# Pairing a minibinder with a strand of a *Lachnospira eligens* acyltransferase

A protein strand poses two chemical problems for a partner: its backbone needs well-aligned hydrogen bonds, and its side chains need complementary neighbours. This site on an acyltransferase from *Lachnospira eligens* mixes nonpolar strand residues with polar loops and charges of both signs. All structures and binding effects here are computed, not measured.

Target sequence: MYISKHCGICIANNGYICLGENNKIGESIDLTAKNNSEIRFGNKVQVRRSGKIYACDFWGINIEKGTTFCKYLYMDSEKSQIYIGEDCMFSHYVKLNVGSHRLINKNDGTDITNPAKVLRSNIEWFRK

Starting minibinder: QSREIFLRQPGDNRILIKAEAKTKKGRVFSVEKIVPTSEFSAEVLVETIDELYDKLKEKLKRN

Here is the predicted structure of the unmutated complex.
Amino acid sequence: MYISKHCGICIANNGYICLGENNKIGESIDLTAKNNSEIRFGNKVQVRRSGKIYACDFWGINIEKGTTFCKYLYMDSEKSQIYIGEDCMFSHYVKLNVGSHRLINKNDGTDITNPAKVLRSNIEWFRK
Amino acid sequence: QSREIFLRQPGDNRILIKAEAKTKKGRVFSVEKIVPTSEFSAEVLVETIDELYDKLKEKLKRN
């Protein structure tokens, strides 16, 4: 396990982080799991410098073995599960976040919003 | 034959760090340490992981 300088690791309010073997965490990476949420890394996951991985509010982030991210990763599981498959290779400035859309009945203003669908990024297009 | 590190907050002022090893036959061995949140950092985590892996290795030798 390698974790470089100036990383922040925050676990709060029943947050949970699980890390496999041989991960490489670059400089100035923030990992946050809070409010009943979970972050899981498999083995040999690499995250290059200057990034944020944030899980909150019962949703989580799974990054399977061998996956790498370049600089400036931003990942936020605001209202959905984020799942990244094995052996994926991402460039820099990758931004993965999900949100909700509010659905309002135009006639009476009733909020009929369903929870936003999870953006599930099972990236399998890069295979060996 | 895999090892995982688990991080949890069992209380507001404490971080639990657990190392777990699963053998090929599915037996699970674990060791853990609690670190005050005020003392926790990425550097402390790396040092603790190394310590826990050494303790875990000793448990595996006995079984």

The binder's first strand pairs through Ile5 and Leu7 with the backbone of target Leu19 and Ile17. Binder Arg3 and Gln9 make polar contacts at either end, while Phe40 in a loop and Val46 in the helix rest on target Ile9 and Ile3. Each trial makes replacements in the parent, meaning the best design so far.

## 1. L7H

Versus the parent, L7H is predicted to bind far worse. Binder Leu7 lies against target Ile11 and Ile17 and pairs with the Ile17 backbone; with histidine, no reliable pose emerges. A polar ring probably sits poorly among these hydrocarbon side chains.

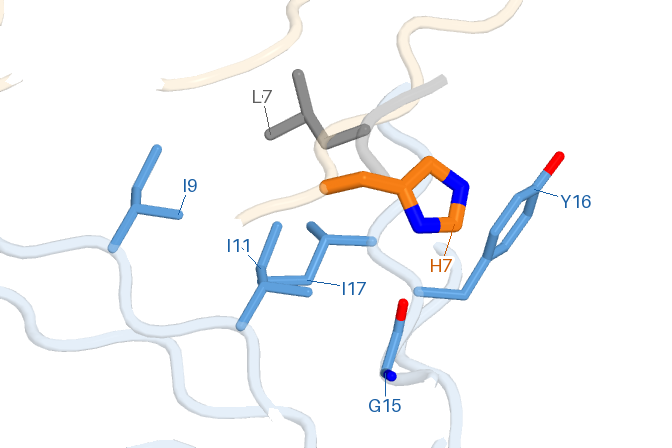
L7H near target Ile11 and Ile17, with the old side chain gray, the new one orange and target residues blue. Throughout, dashed lines are the polar contacts of just the one model drawn; a bond that most other predictions lack is treated as absent in the text.

## 2. L7V

For the L7V variant, predicted affinity holds about steady. Valine keeps the backbone pairing and touches target Ile11, but no longer packs against Ile17. Binder Ala42 gains contact with target Cys7 and Ile9, perhaps compensating. Leucine stays.

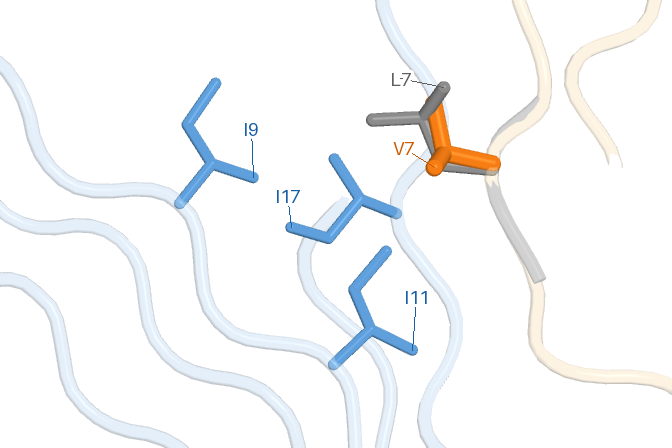
L7V beside target Ile9, Ile11 and Ile17.

## 3. E4R

E4R improves predicted affinity over the parent and is carried forward. Like glutamate, arginine rests on target Cys18, and binder Ala42 now touches target Cys7. The replacement also puts a positive charge near target Arg40, which should repel it, so the local contacts do not explain the gain.

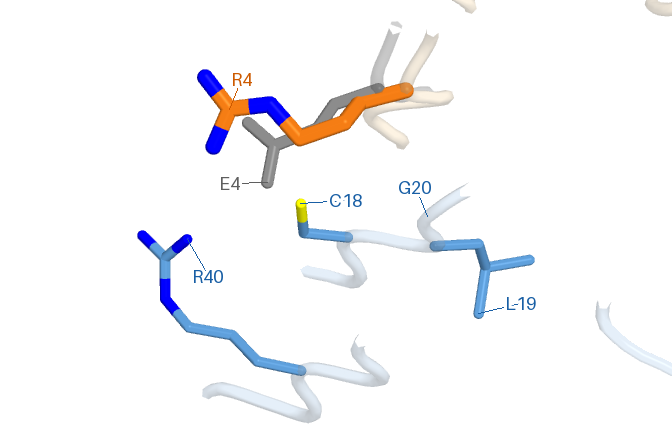
E4R near target Cys18 and Arg40.

## 4. Q9T

Compared with the parent, Q9T is predicted to bind better, and it is kept. Binder Gln9 touches target Ile11 and Ala12 and hydrogen-bonds to the Asn13 backbone. Threonine retains Ile11 and bonds to the Asn14 backbone instead. Its shorter, less flexible side chain may fit this loop at a smaller entropic cost.

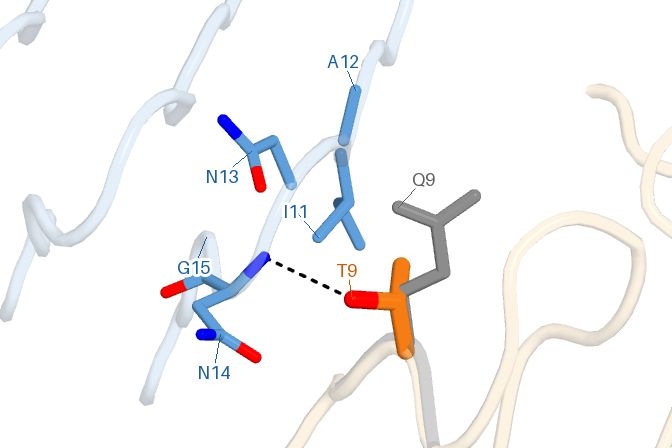
Q9T beside target Ile11, Asn13 and Asn14.

## 5. R4Q

With R4Q, computed affinity is essentially unchanged, so arginine stays. Glutamine still contacts target Cys18 and removes the like-charge pairing with target Arg40, while binder Glu43 picks up target Lys5. Positive charge thus seems unnecessary here, and the earlier gain may have come from losing glutamate.

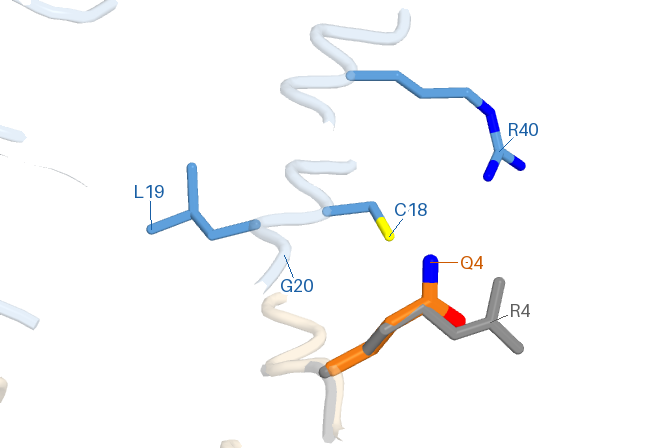
R4Q near target Cys18 and Arg40.

## 6. F40L

F40L leaves predicted affinity far below the parent's. Leucine still touches target Ile9, and binder Thr9 gains target Ala12, but binder Ala42 loses target Lys5 and Cys7. The broad phenyl ring may help seat the start of the helix, a job that hydrophobicity alone would not do.

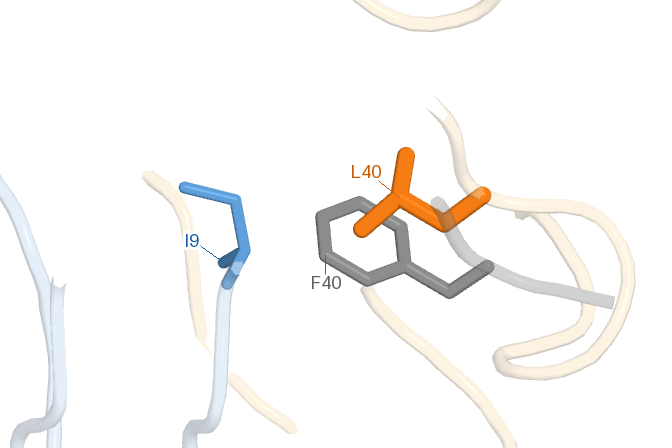
F40L next to target Ile9.

## 7. R3M

Versus the parent, R3M is expected to bind worse. Methionine preserves both the packing and the backbone hydrogen bond with target Glu21, but cannot form the salt bridge made by binder Arg3. Losing that charge attraction is the likely cost.

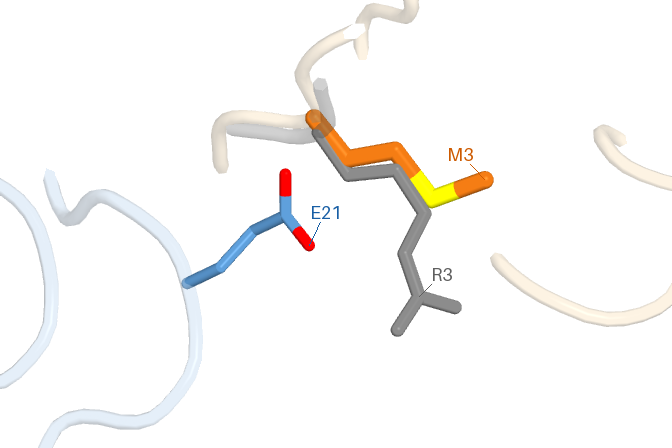
R3M beside target Glu21.

## 8. I5H

For the I5H variant, predicted affinity falls sharply, and its placement on the target becomes uncertain. Binder Ile5 pairs with target Leu19 through backbone atoms, which histidine also has, so that contact does not explain the result. Isoleucine's branched side chain favors strands and may hold the backbone in shape.

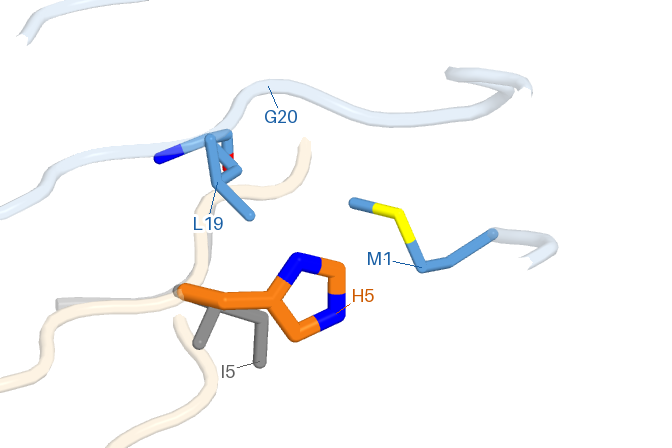
I5H near target Met1, Leu19 and Gly20.

## 9. R4Q, T9Q and G11P

Together, R4Q, T9Q and G11P greatly diminish predicted affinity, leaving no dependable pose. R4Q alone made little difference, while T9Q undoes an earlier gain. Binder Gly11 has no lasting target contact, but proline could distort its loop. Their shares of the loss cannot be separated.

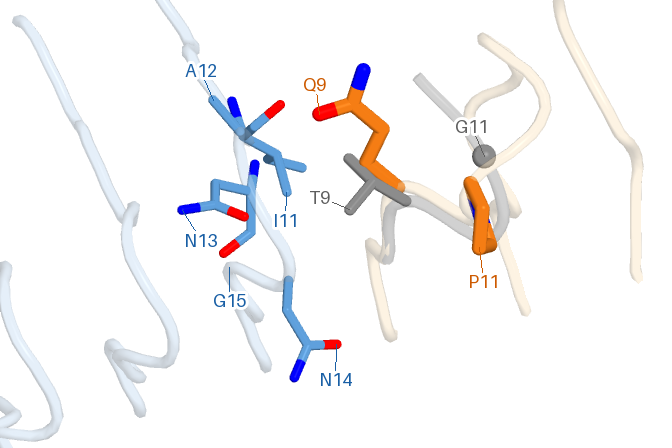
T9Q and G11P by target Ile11, Asn13 and Asn14.

## 10. F6P

Against the parent, F6P is predicted to bind far worse. Binder Phe6 covers target Tyr16 and Cys18, whereas proline makes no stable contact and the binder docks differently. Proline lacks a backbone NH and restricts the chain's angles, which may strain this strand.

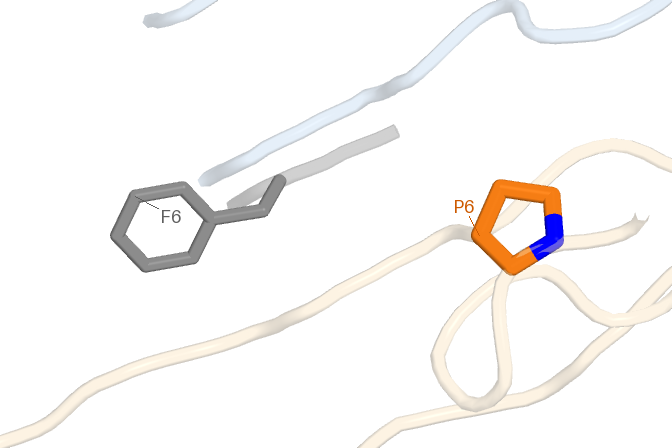
F6P with the old binder laid onto the new pose, where no target residue is close enough to draw.

## 11. F6I, L7I and G11S

With F6I, L7I and G11S, predicted affinity improves, and all three enter the parent. Binder Ile6 keeps target Tyr16 but gives up Cys18, binder Ile7 preserves leucine's contacts, and Ser11 makes no steady contact. Binder Ala42 gains target Ile9. The isoleucines may stabilize the pairing strand, though no replacement can be credited individually.

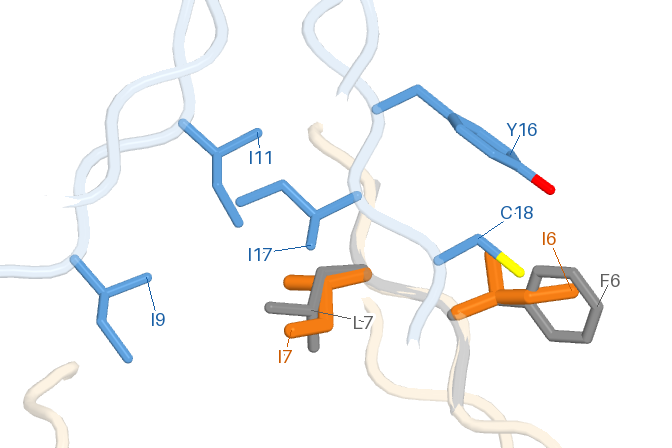
F6I and L7I near target Ile11, Tyr16, Ile17 and Cys18.

## 12. I6V, F40L and L45M

The combination of I6V, F40L and L45M greatly lowers computed affinity. Binder Val6 still meets target Tyr16. Binder Met45 now packs against target Ile9, but Leu40 only grazes that residue and Ala42 loses it. F40L is the leading suspect, given its large effect alone.

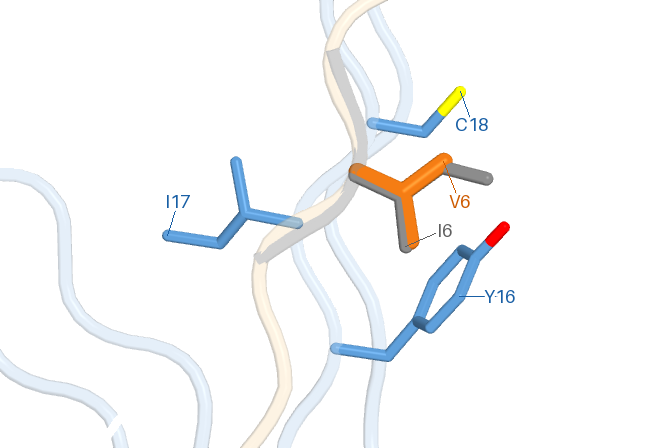
I6V beside target Tyr16, Ile17 and Cys18.

## 13. S2D, F40Y and Y53Q

Versus the parent, the S2D, F40Y and Y53Q variant is predicted to bind worse. Binder positions 2 and 53 remain marginal contacts, near target Glu21 and Met1 respectively. Binder Tyr40 trades packing on target Ile9 for a hydrogen bond to its backbone, and binder Ala42 loses Ile9. The polar bond may be a poor substitute, though the other replacements could contribute.

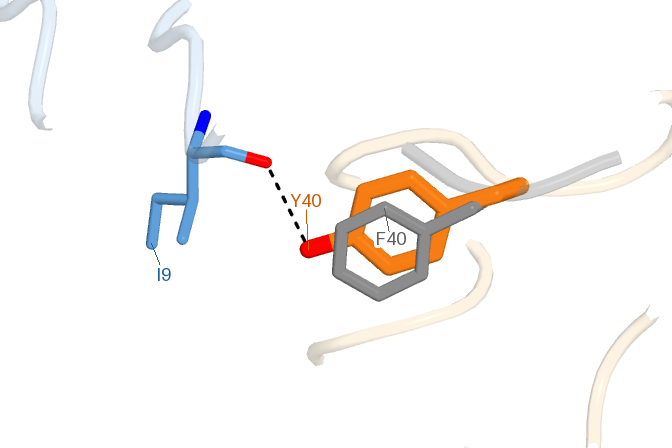
F40Y next to target Ile9.

## 14. Q1D, I6P and T9N

For Q1D, I6P and T9N together, predicted affinity declines. Binder position 1 loses its faint contact with target Glu21, and binder Ala42 loses target Lys5. Binder Asn9 touches target Ile11 and Ala12 and bonds to the Asn14 and Gly15 backbone, so added hydrogen bonding does not guarantee a gain. Binder Pro6 here rests on target Tyr16 and Cys18, showing that proline need not dislodge the strand in the models.

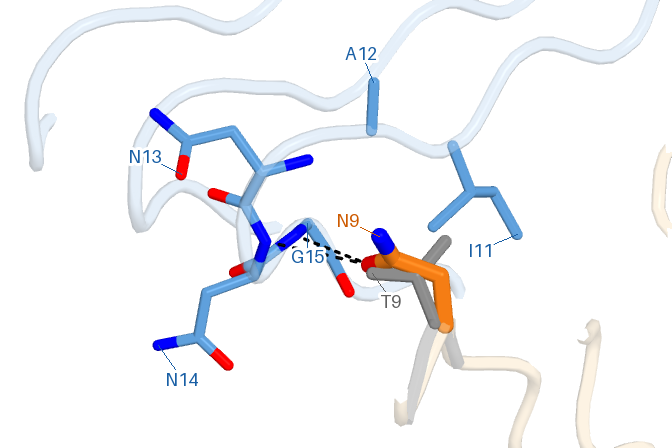
T9N among target Ile11, Ala12, Asn14 and Gly15.

## 15. E43Q, L45T and Y53V

E43Q, L45T and Y53V put predicted affinity far below the parent's. All three positions start at the fringe of the interface. Binder Thr45 now meets target Ile9 and Val53 loses its light touch on target Met1, while binder Arg3 gains backbone pairing with target Glu21 and Val46 reaches target Lys5. However, binder Ile7 stops packing on target Ile17, and Ala42 loses target Lys5 and Cys7. Threonine and valine are poor helix formers and may unsettle the helix.

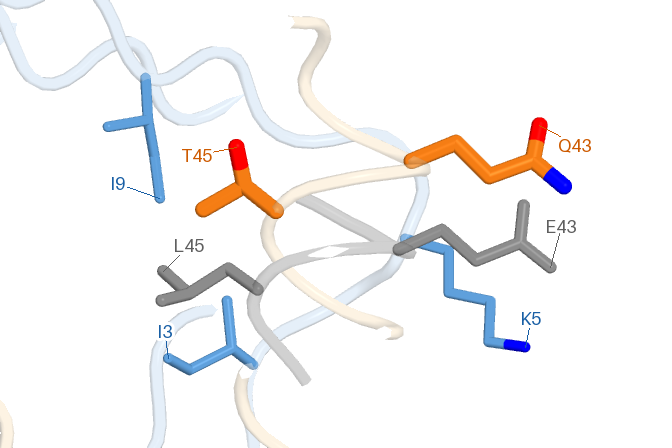
E43Q and L45T near target Ile3, Lys5 and Ile9.

## 16. F40H, A42T and I49N

Relative to the parent, the F40H, A42T and I49N variant is expected to bind far worse, and it has no trustworthy pose. Binder Phe40 covers target Ile9, Ala42 nestles against target Lys5, Cys7 and Ile9, and Ile49 skims target Ile3. Each replacement adds polarity to this largely nonpolar patch, and threonine may also crowd it.

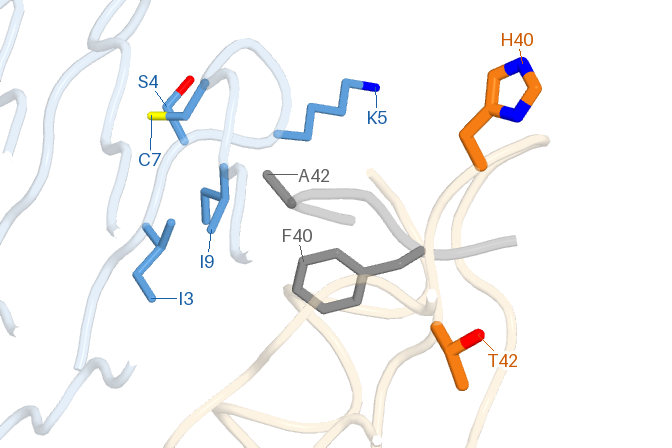
F40H and A42T near target Lys5, Cys7 and Ile9, with the variant laid onto the earlier design's pose.

## 17. T9Q

For the T9Q variant, predicted affinity drops. Glutamine keeps target Ile11 but moves the hydrogen bond from the backbone of target Asn14 back to Asn13. This mirrors trial 4 and supports threonine's advantage in a different parent.

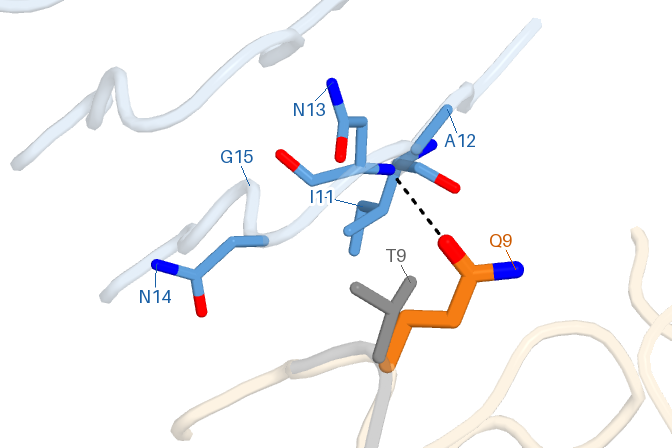
T9Q beside target Ile11, Asn13 and Asn14.

## 18. R3I, I7D and A42R

R3I, I7D and A42R sharply diminish predicted affinity, and no convincing complex forms. R3I removes the positive charge near target Glu21, I7D places a carboxylate where the binder meets target Ile11 and Ile17, and A42R puts a long cation near target Lys5. Any of these could be responsible.

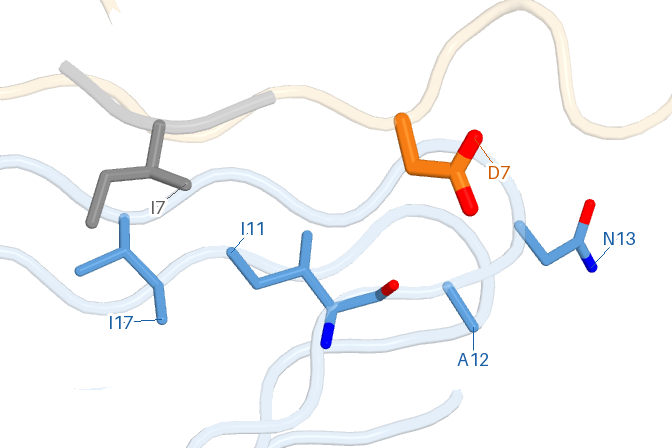
I7D near target Ile11 and Ile17, with the variant laid onto the earlier design's pose.

## What this target wants from a binder

The best design comes from trial 11 and carries E4R, F6I, L7I, Q9T and G11S. It is predicted to bind far better than the starting design, with a confidently modelled interface.

Final sequence: QSRRIIIRTPSDNRILIKAEAKTKKGRVFSVEKIVPTSEFSAEVLVETIDELYDKLKEKLKRN

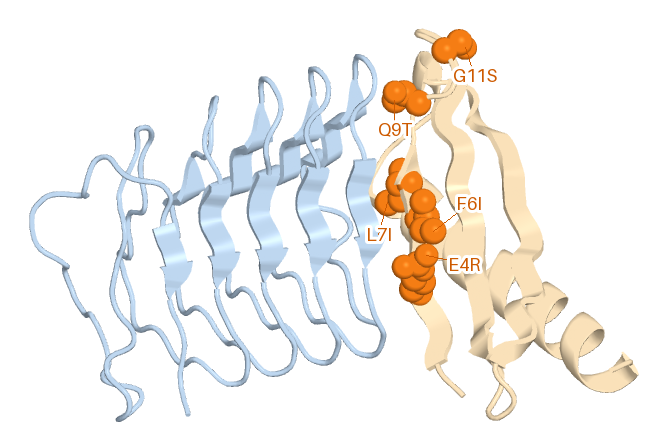
The whole final complex, with the target pale blue, the binder pale orange and side chains that differ from the start as orange spheres.

The predictions favor a binder strand paired with the backbone of target Ile17 and Leu19. Isoleucine suits binder positions 5 to 7, with position 7 needing an aliphatic side chain against target Ile11 and position 6 joining Arg8 on target Tyr16. Binder position 3 prefers arginine to methionine near target Glu21, although the best model retains packing and a backbone hydrogen bond there without the salt bridge. Position 4, over target Cys18, takes arginine or glutamine in preference to glutamate. At position 9, threonine is favored for touching target Ile11 while bonding to the Asn14 backbone.

Beside the strand, the models favor binder Phe40 on target Ile9, a small Ala42 against target Lys5, Cys7 and Ile9, and a nonpolar Val46 on target Ile3, though the last two were never varied alone. They argue against histidine at binder positions 5 and 7, proline in the pairing strand and leucine at position 40. More tentatively, since the evidence comes from combined replacements, they discourage added polarity or charge where the binder's loop and helix meet target Ile9.